Biochemist: The target is a bacterial MoaD/ThiS family protein: MITIDLKLFVTLSKYLPEDGGCLEIQKGTTVENLILDFGIPLDLVKLIFINGKKEDLGYQLDHNDRVGLFPPVGGG

The starting nanobody, numbered sequentially along its chain, is: EVQLLESGGGEVQPGGSLRLSCAASGFTISDTAMSWYRQAPGKQREWVSTINIVGRPLYAESVKGRFTISRDNAKNTLYLQMSSLRAEDTAVYYCATVYAPDGSPPKGTLYRYWGQGTLVTVKP

Predicted complex (target, then binder):
């Protein structure tokens, strides 16, 4: 088991009762797996940040990763 | 306490249909996302489908068009309607959710809860 800190931004926050939190998950879990666990349509996740760095859906999560998920946003 | 109990598995011929049920207690299923996973012998557990907190279903490509996830909030029960079954669908099917240990909304660490599983066998 590993622990991560998850933040869901903008319209994505409605898929979790809080805007994020600590989550205990199995080793080998990918960002895609998390998105699917919460039932977020994959096309609604535009940007993935892990510890401040942009990553993709296939990134395998590690203990203490800080995960931020961002939707497509219009404007400007 | 959070508990999930799957039922409805069994043997079926290729092309057949089954409906799986997952009775939930200790929380209200409409308050969180609910998922089905499966594990074939010698394989890793894989995601099948999720119905999210707003009620929208999502499916793995391998089951899209053949499986339907749904829930009955009055019975606090999750369903997976499976049709056009193939040998590759043979697995133990588990329902799952992410929730706090005492069933309350997330504060502190969240955990994945799994049922005991129900076996689906599609004969060759």
């Amino acid at each position: 088991m590993i622990t991560i800190d998850l933040k869901l931004f903008v319209t994505l926050s409605k898929y979790l009762p809080e805007d994020g939190g600590c989550l205990e998950i199995q080793k080998g879990t990918t960002v895609e797996n998390l998105i699917l666990d919460f039932g977020i349509p994959l096309d609604l996740v535009k940007l993935i940040f892990i510890n401040g760095k942009k990553e993709d859906l296939g990134y395998q999560l590690d203990h203490n990763d800080r995960v931020g998920l961002f939707p497509p946003v219009g404007g400007g | 306490e959070v508990q999930l109990l799957e039922s409805g598995g069994g043997e079926v011929q290729p092309g057949g249909s089954l409906r799986l049920s997952c009775a939930a207690s200790g929380f209200t299923i409409s308050d969180t996302a609910m998922s089905w996973y499966r594990q074939a012998p010698g394989k890793q557990r894989e995601w099948v489908s999720t119905i999210n907190i707003v009620g929208r279903p999502l499916y793995a490509e391998s089951v899209k068009g053949r499986f339907t996830i749904s829930r009955d909030n009055a019975k606090n029960t999750l369903y997976l309607q499976m049709s056009s079954l193939r040998a590759e669908d043979t697995a133990v099917y588990y329902c799952a959710t992410v929730y706090a240990p005492d069933g309350s909304p997330p504060k502190g660490t969240l955990y994945r809860y799994w049922g005991q599983g129900t076996l689906v066998t599609v004969k060759p």

Structural biologist: Every structure and change in binding here is computed, not measured.

Biochemist: What does Thr50Asp, in the binder's CDR2, do?

Structural biologist: It is predicted to impair binding. Thr50 hydrogen-bonds to the backbone of target Leu36 and rests against Gly39. Aspartate yields no reliable pose, perhaps because its carboxylate cannot replace threonine's hydroxyl as a donor.

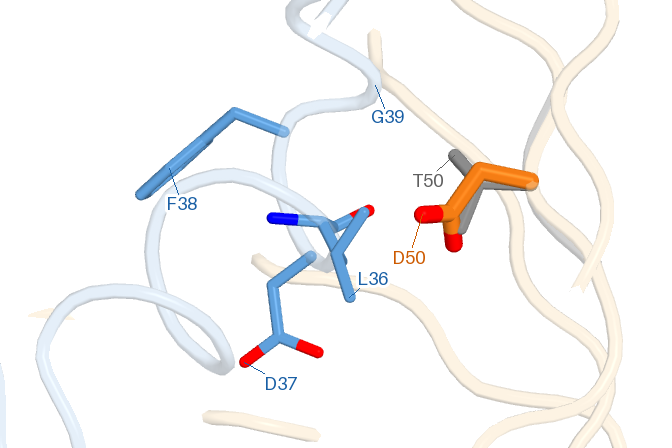
Thr50Asp overlaid on the earlier pose near target Leu36 to Gly39, with the old side chain gray, the new one orange and the target blue. In every panel, a dashed line is a polar contact in that particular model; only those that persist from model to model count as bonds in the text.

Biochemist: And Asn52Ser in CDR2 with Tyr111Arg in CDR3?

Structural biologist: Predicted affinity is much higher, and this becomes the baseline. Arg111 lies against target Glu24, as tyrosine does, but adds a salt bridge. Ser52 still meets target Tyr15 and Gly39, without asparagine's hydrogen bond to the Gly39 backbone, and binder Ile53 gains target Leu16. The charge pair is a plausible cause, though neither mutation is tested alone.

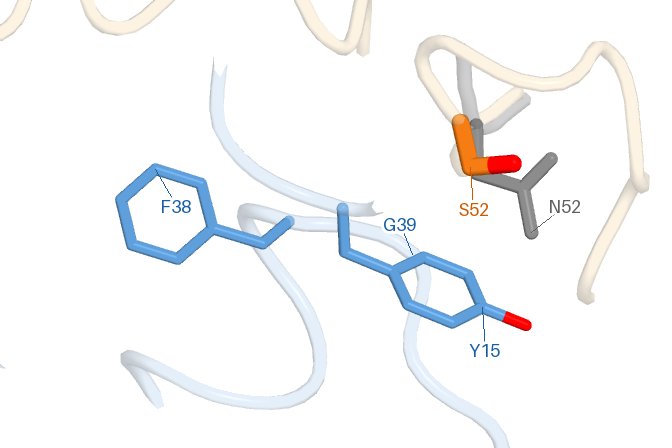
Asn52Ser beside target Tyr15, Phe38 and Gly39.

Biochemist: What about Ile53Tyr with Val54Met, both in CDR2?

Structural biologist: The pair ranks far worse. Tyr53 trades isoleucine's contacts with target Leu16 and Pro17 for Tyr15 and a hydrogen bond to the Lys14 backbone. Met54 loses valine's hold on target Lys14 and Tyr15. Binder Ser52 and Arg56 also lose their packing, suggesting that the larger side chains unseat the loop.

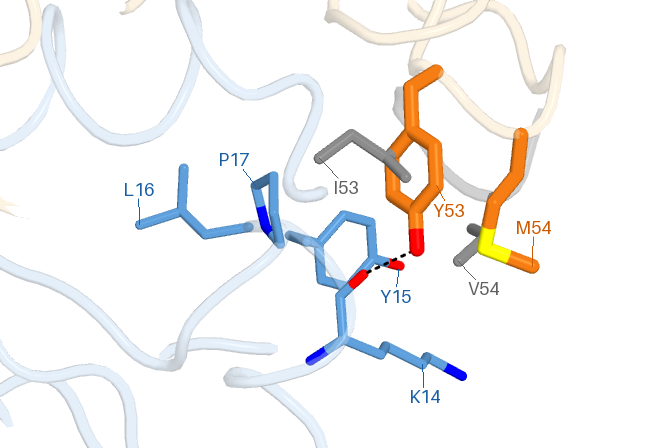
Ile53Tyr and Val54Met with target Lys14 to Pro17.

Biochemist: How does Arg112Leu fare in CDR3?

Structural biologist: It underperforms badly in silico. Arg112 forms a salt bridge with target Asp37, which neutral leucine cannot supply, and the variant has no dependable placement.

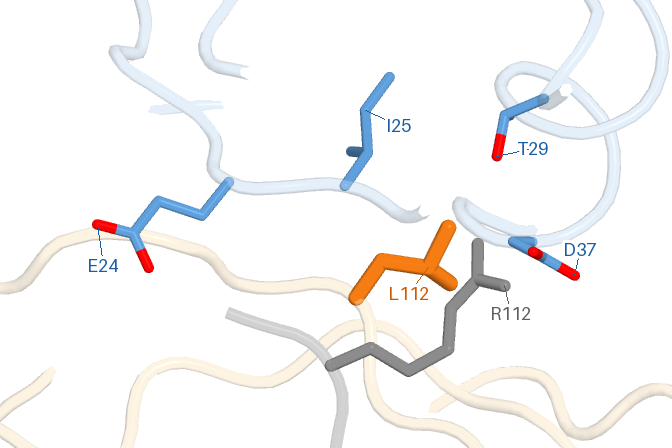
Arg112Leu near target Glu24, Ile25, Thr29 and Asp37.

Biochemist: And Arg56Ser in CDR2 with Ser104Asn in CDR3?

Structural biologist: They are predicted to improve binding, so both join the baseline. Ser56 gives up arginine's contact with target Pro41 and only grazes Tyr15 and Gly39. Asn104 brushes target Pro17 and Glu18, where serine has no lasting partner. Binder Thr50 gains target Phe38, which may help, but these small shifts do not clearly explain the gain.

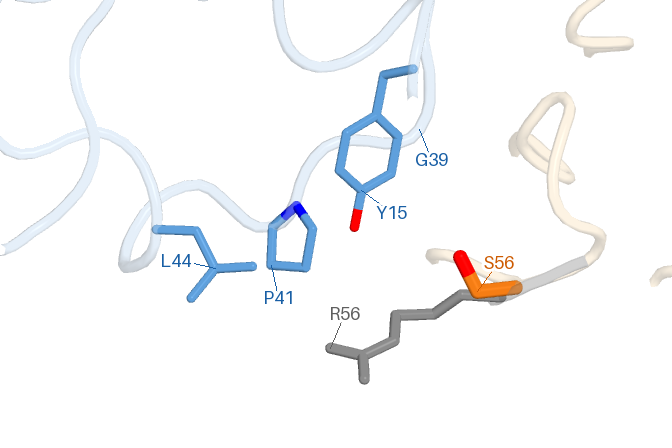
Arg56Ser near target Tyr15, Gly39, Pro41 and Leu44.

Biochemist: What does Arg112Leu do on this baseline?

Structural biologist: Again it ranks far worse, without a trustworthy pose. The same result in two backgrounds suggests that the salt bridge to target Asp37 is an anchor.

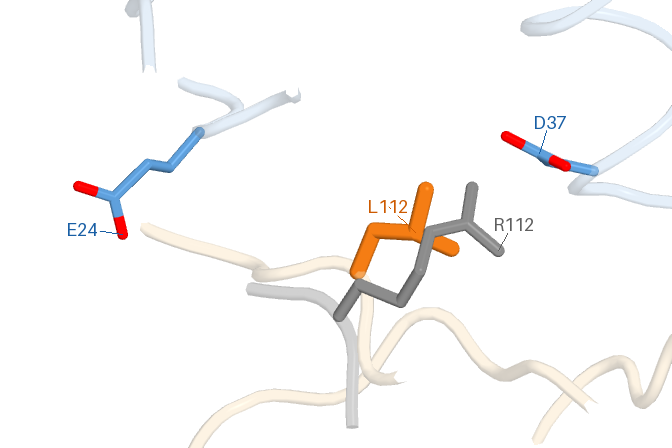
Arg112Leu with target Glu24 and Asp37.

Biochemist: How about Ser35Lys in CDR1 with Val54Ser?

Structural biologist: Predicted affinity is much lower. In the baseline, Ser35 skims target Asp37 and Val54 leans on target Lys14; the variant cannot be placed with confidence. Lysine may be too long to fit despite its complementary charge, or serine may sacrifice useful nonpolar contact.

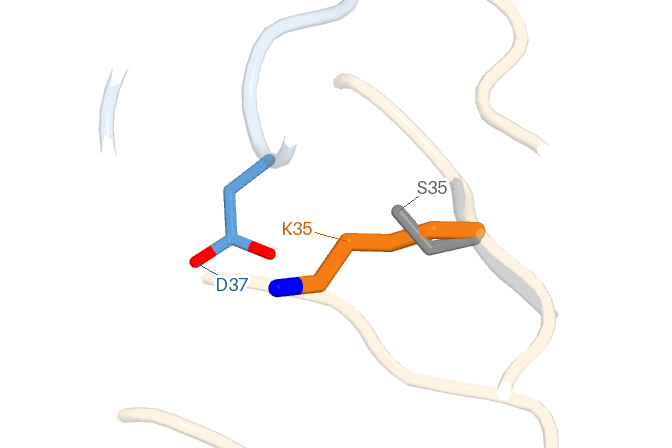
Ser35Lys overlaid on the earlier pose beside target Asp37.

Biochemist: And Ser52Ile with Thr109Asp, the latter in CDR3?

Structural biologist: This trial ranks far worse. Ser52 sits against target Tyr15 and Gly39, and Thr109 against target Cys22 and Leu23, but no convincing complex emerges with the replacements. Crowding at 52 or a charge beside nonpolar residues at 109 could be responsible.

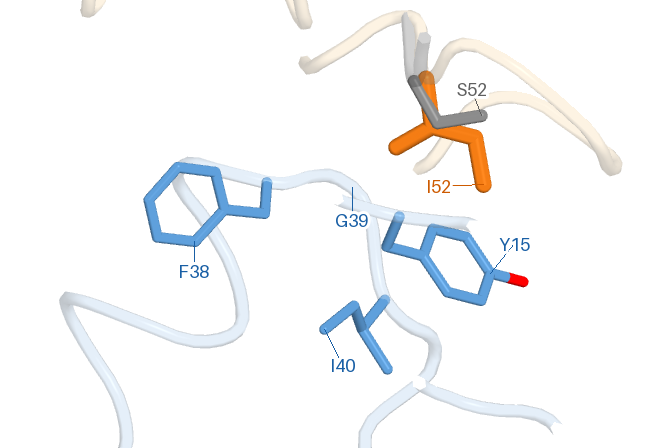
Ser52Ile overlaid on the earlier pose near target Tyr15, Phe38, Gly39 and Ile40.

Biochemist: What happens with Val54Tyr and Arg111Lys?

Structural biologist: They underperform in silico. Tyr54 keeps the contact with target Lys14 and adds a hydrogen bond to its backbone. Lys111, however, hardly reaches target Glu24 and loses the salt bridge, while binder Thr50 loses target Phe38. Arginine's reach and forked end may matter beyond its charge, though the pairing leaves that uncertain.

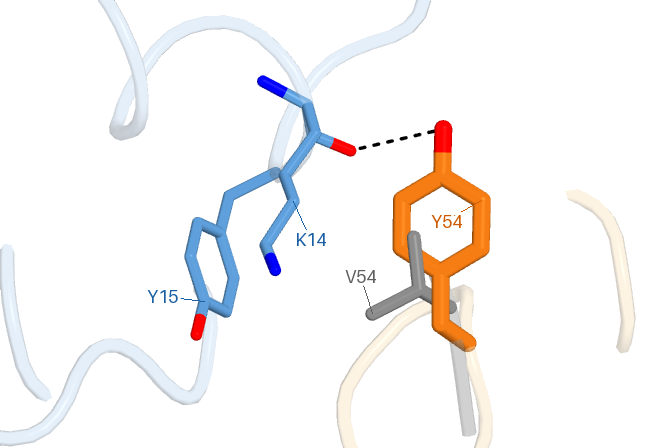
Val54Tyr beside target Lys14 and Tyr15.

Biochemist: And Leu58Trp in CDR2 with Asn104Leu?

Structural biologist: They are predicted to impair binding severely. Leu58 spans target Leu36, Gly39 and Pro41, whereas tryptophan retains only Pro41. Leu104 loses asparagine's faint contacts, and binder Thr50 parts from target Phe38. The broad, rigid ring may fit this patch less well than leucine.

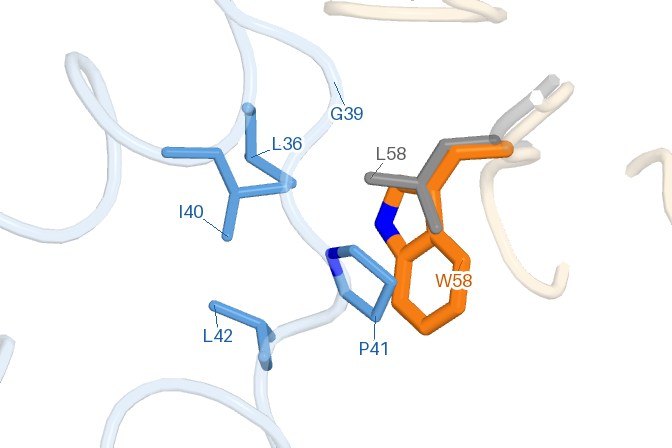
Leu58Trp with target Leu36 and Gly39 to Leu42.

Biochemist: What about Asn104Met with Thr109Tyr?

Structural biologist: Predicted affinity is lower. Tyr109 keeps target Cys22 and reaches Thr3 and Glu24, but leaves Leu23. Met104 finds no stable partner, and binder Thr50 again loses target Phe38. The new contacts apparently do not make up for the old.

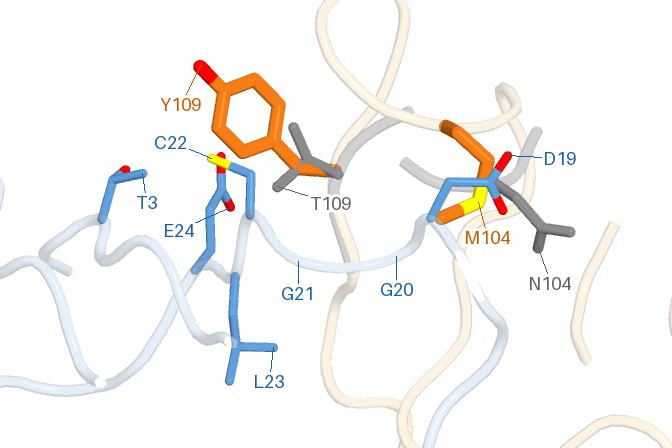
Thr109Tyr and Asn104Met near target Thr3 and Asp19 to Glu24.

Biochemist: How does Val98Tyr do in CDR3?

Structural biologist: It outperforms the baseline by a wide margin in silico and is carried forward. Valine meets only target Phe38, while tyrosine also reaches Ile25 and Asp37. As the sole mutation it earns the credit, probably by filling space that valine leaves open.

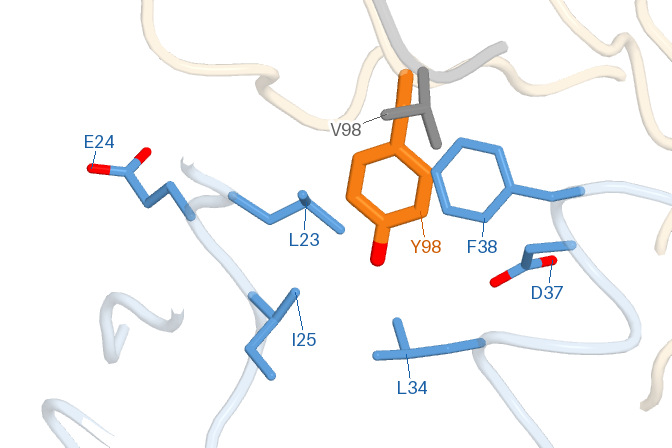
Val98Tyr among target residues including Ile25, Leu34, Asp37 and Phe38.

Biochemist: And Pro105Gly, in the same loop?

Structural biologist: The ranking is essentially unchanged, so proline stays. Glycine loses proline's contact with target Gly21, which suggests that it contributes little.

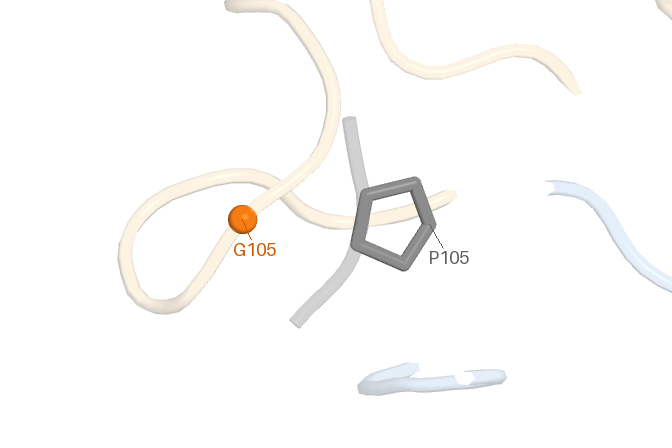
Pro105Gly with the old binder overlaid on the new pose and no target residue close enough to draw.

Biochemist: What does Leu110Asn do, also in CDR3?

Structural biologist: Predicted affinity is far lower. Leu110 forms backbone-to-backbone hydrogen bonds with target Cys22 and Glu24, along a strand, and nestles against Leu23. Asparagine gives no reliable pose. It has the same backbone groups, so the pairing may depend on hydrophobic support from the side chain.

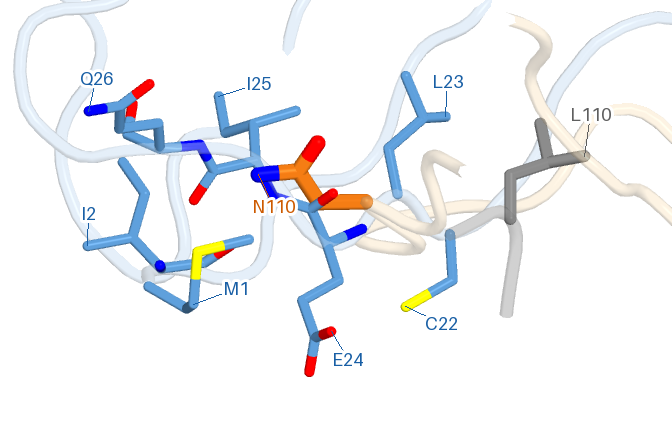
Leu110Asn overlaid on the earlier pose near target Met1, Ile2 and Cys22 to Gln26.

Biochemist: And Leu110Tyr?

Structural biologist: It ranks about the same, and leucine is retained. Tyrosine preserves the backbone bonds and the contact with target Leu23 while adding Leu16, and binder Tyr98 gains target Leu34. An aromatic ring seems an adequate substitute, but the extra contacts bring no predicted advantage.

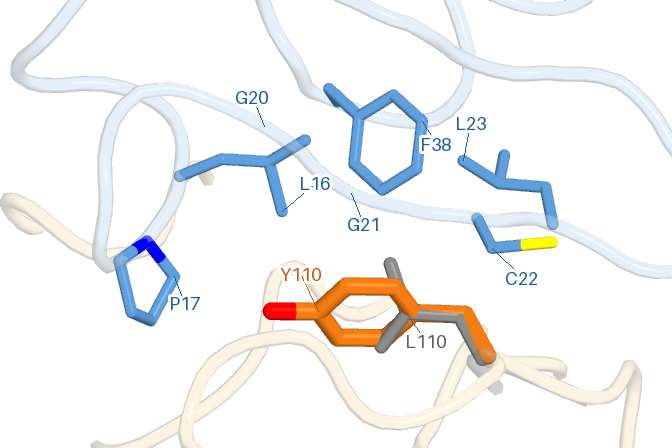
Leu110Tyr among target residues including Leu16, Cys22, Leu23 and Phe38.

Biochemist: What about Ser52Ile with Leu110Met?

Structural biologist: That ranks far worse. Met110 keeps leucine's contacts and adds target Leu16, and Ile52 still meets target Tyr15 and Gly39. Nearby, binder Thr50 loses target Phe38, and binder Leu58 swaps target Leu36 for Ile40. Both trials containing Ser52Ile fare poorly, hinting that its bulk displaces CDR2, but neither isolates it.

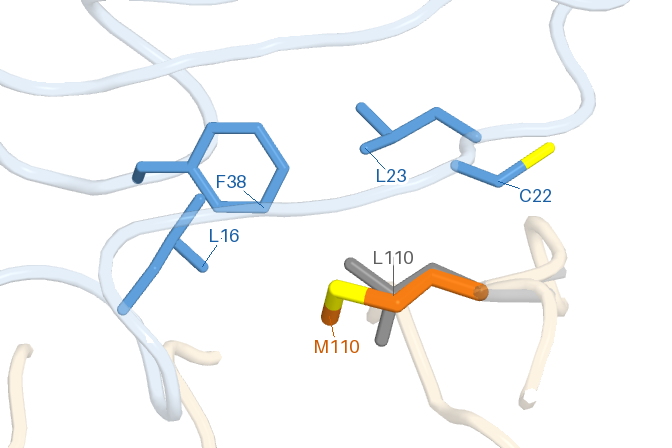
Leu110Met with target Leu16, Cys22, Leu23 and Phe38.

Biochemist: Which design ranks best overall?

Structural biologist: The one carrying Asn52Ser, Arg56Ser, Val98Tyr, Ser104Asn and Tyr111Arg ranks far better than the start and has a confidently predicted interface: EVQLLESGGGEVQPGGSLRLSCAASGFTISDTAMSWYRQAPGKQREWVSTISIVGSPLYAESVKGRFTISRDNAKNTLYLQMSSLRAEDTAVYYCATYYAPDGNPPKGTLRRYWGQGTLVTVKP

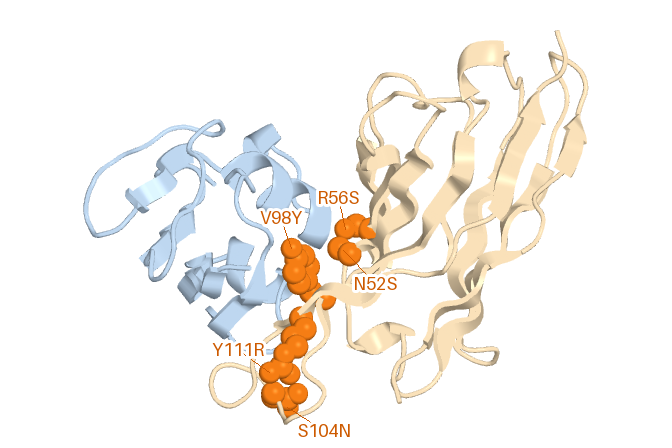
The final complex, with the target pale blue, the binder pale orange and side chains that differ from the start as orange spheres.

Biochemist: What does this target want from a binder?

Structural biologist: The predictions favor a CDR3 that pairs with the target's Cys22 to Glu24 strand, supported by leucine or tyrosine at binder position 110. They favor arginines at 111 and 112, facing target Glu24 and Asp37, and tyrosine at 98 across target Ile25, Asp37 and Phe38.

In CDR2 they prefer threonine at 50 for its hydrogen bond and, judging from paired mutations, small serines at 52 and 56 with aliphatic residues at 53, 54 and 58. Framework Tyr37 and Trp47 meet target Asp37 and Leu36, respectively, but are never varied.

They disfavor aspartate at 50, asparagine at 110 and leucine at 112, and, less certainly, extra bulk along CDR2. An added contact is not enough by itself, particularly when neighboring residues lose theirs.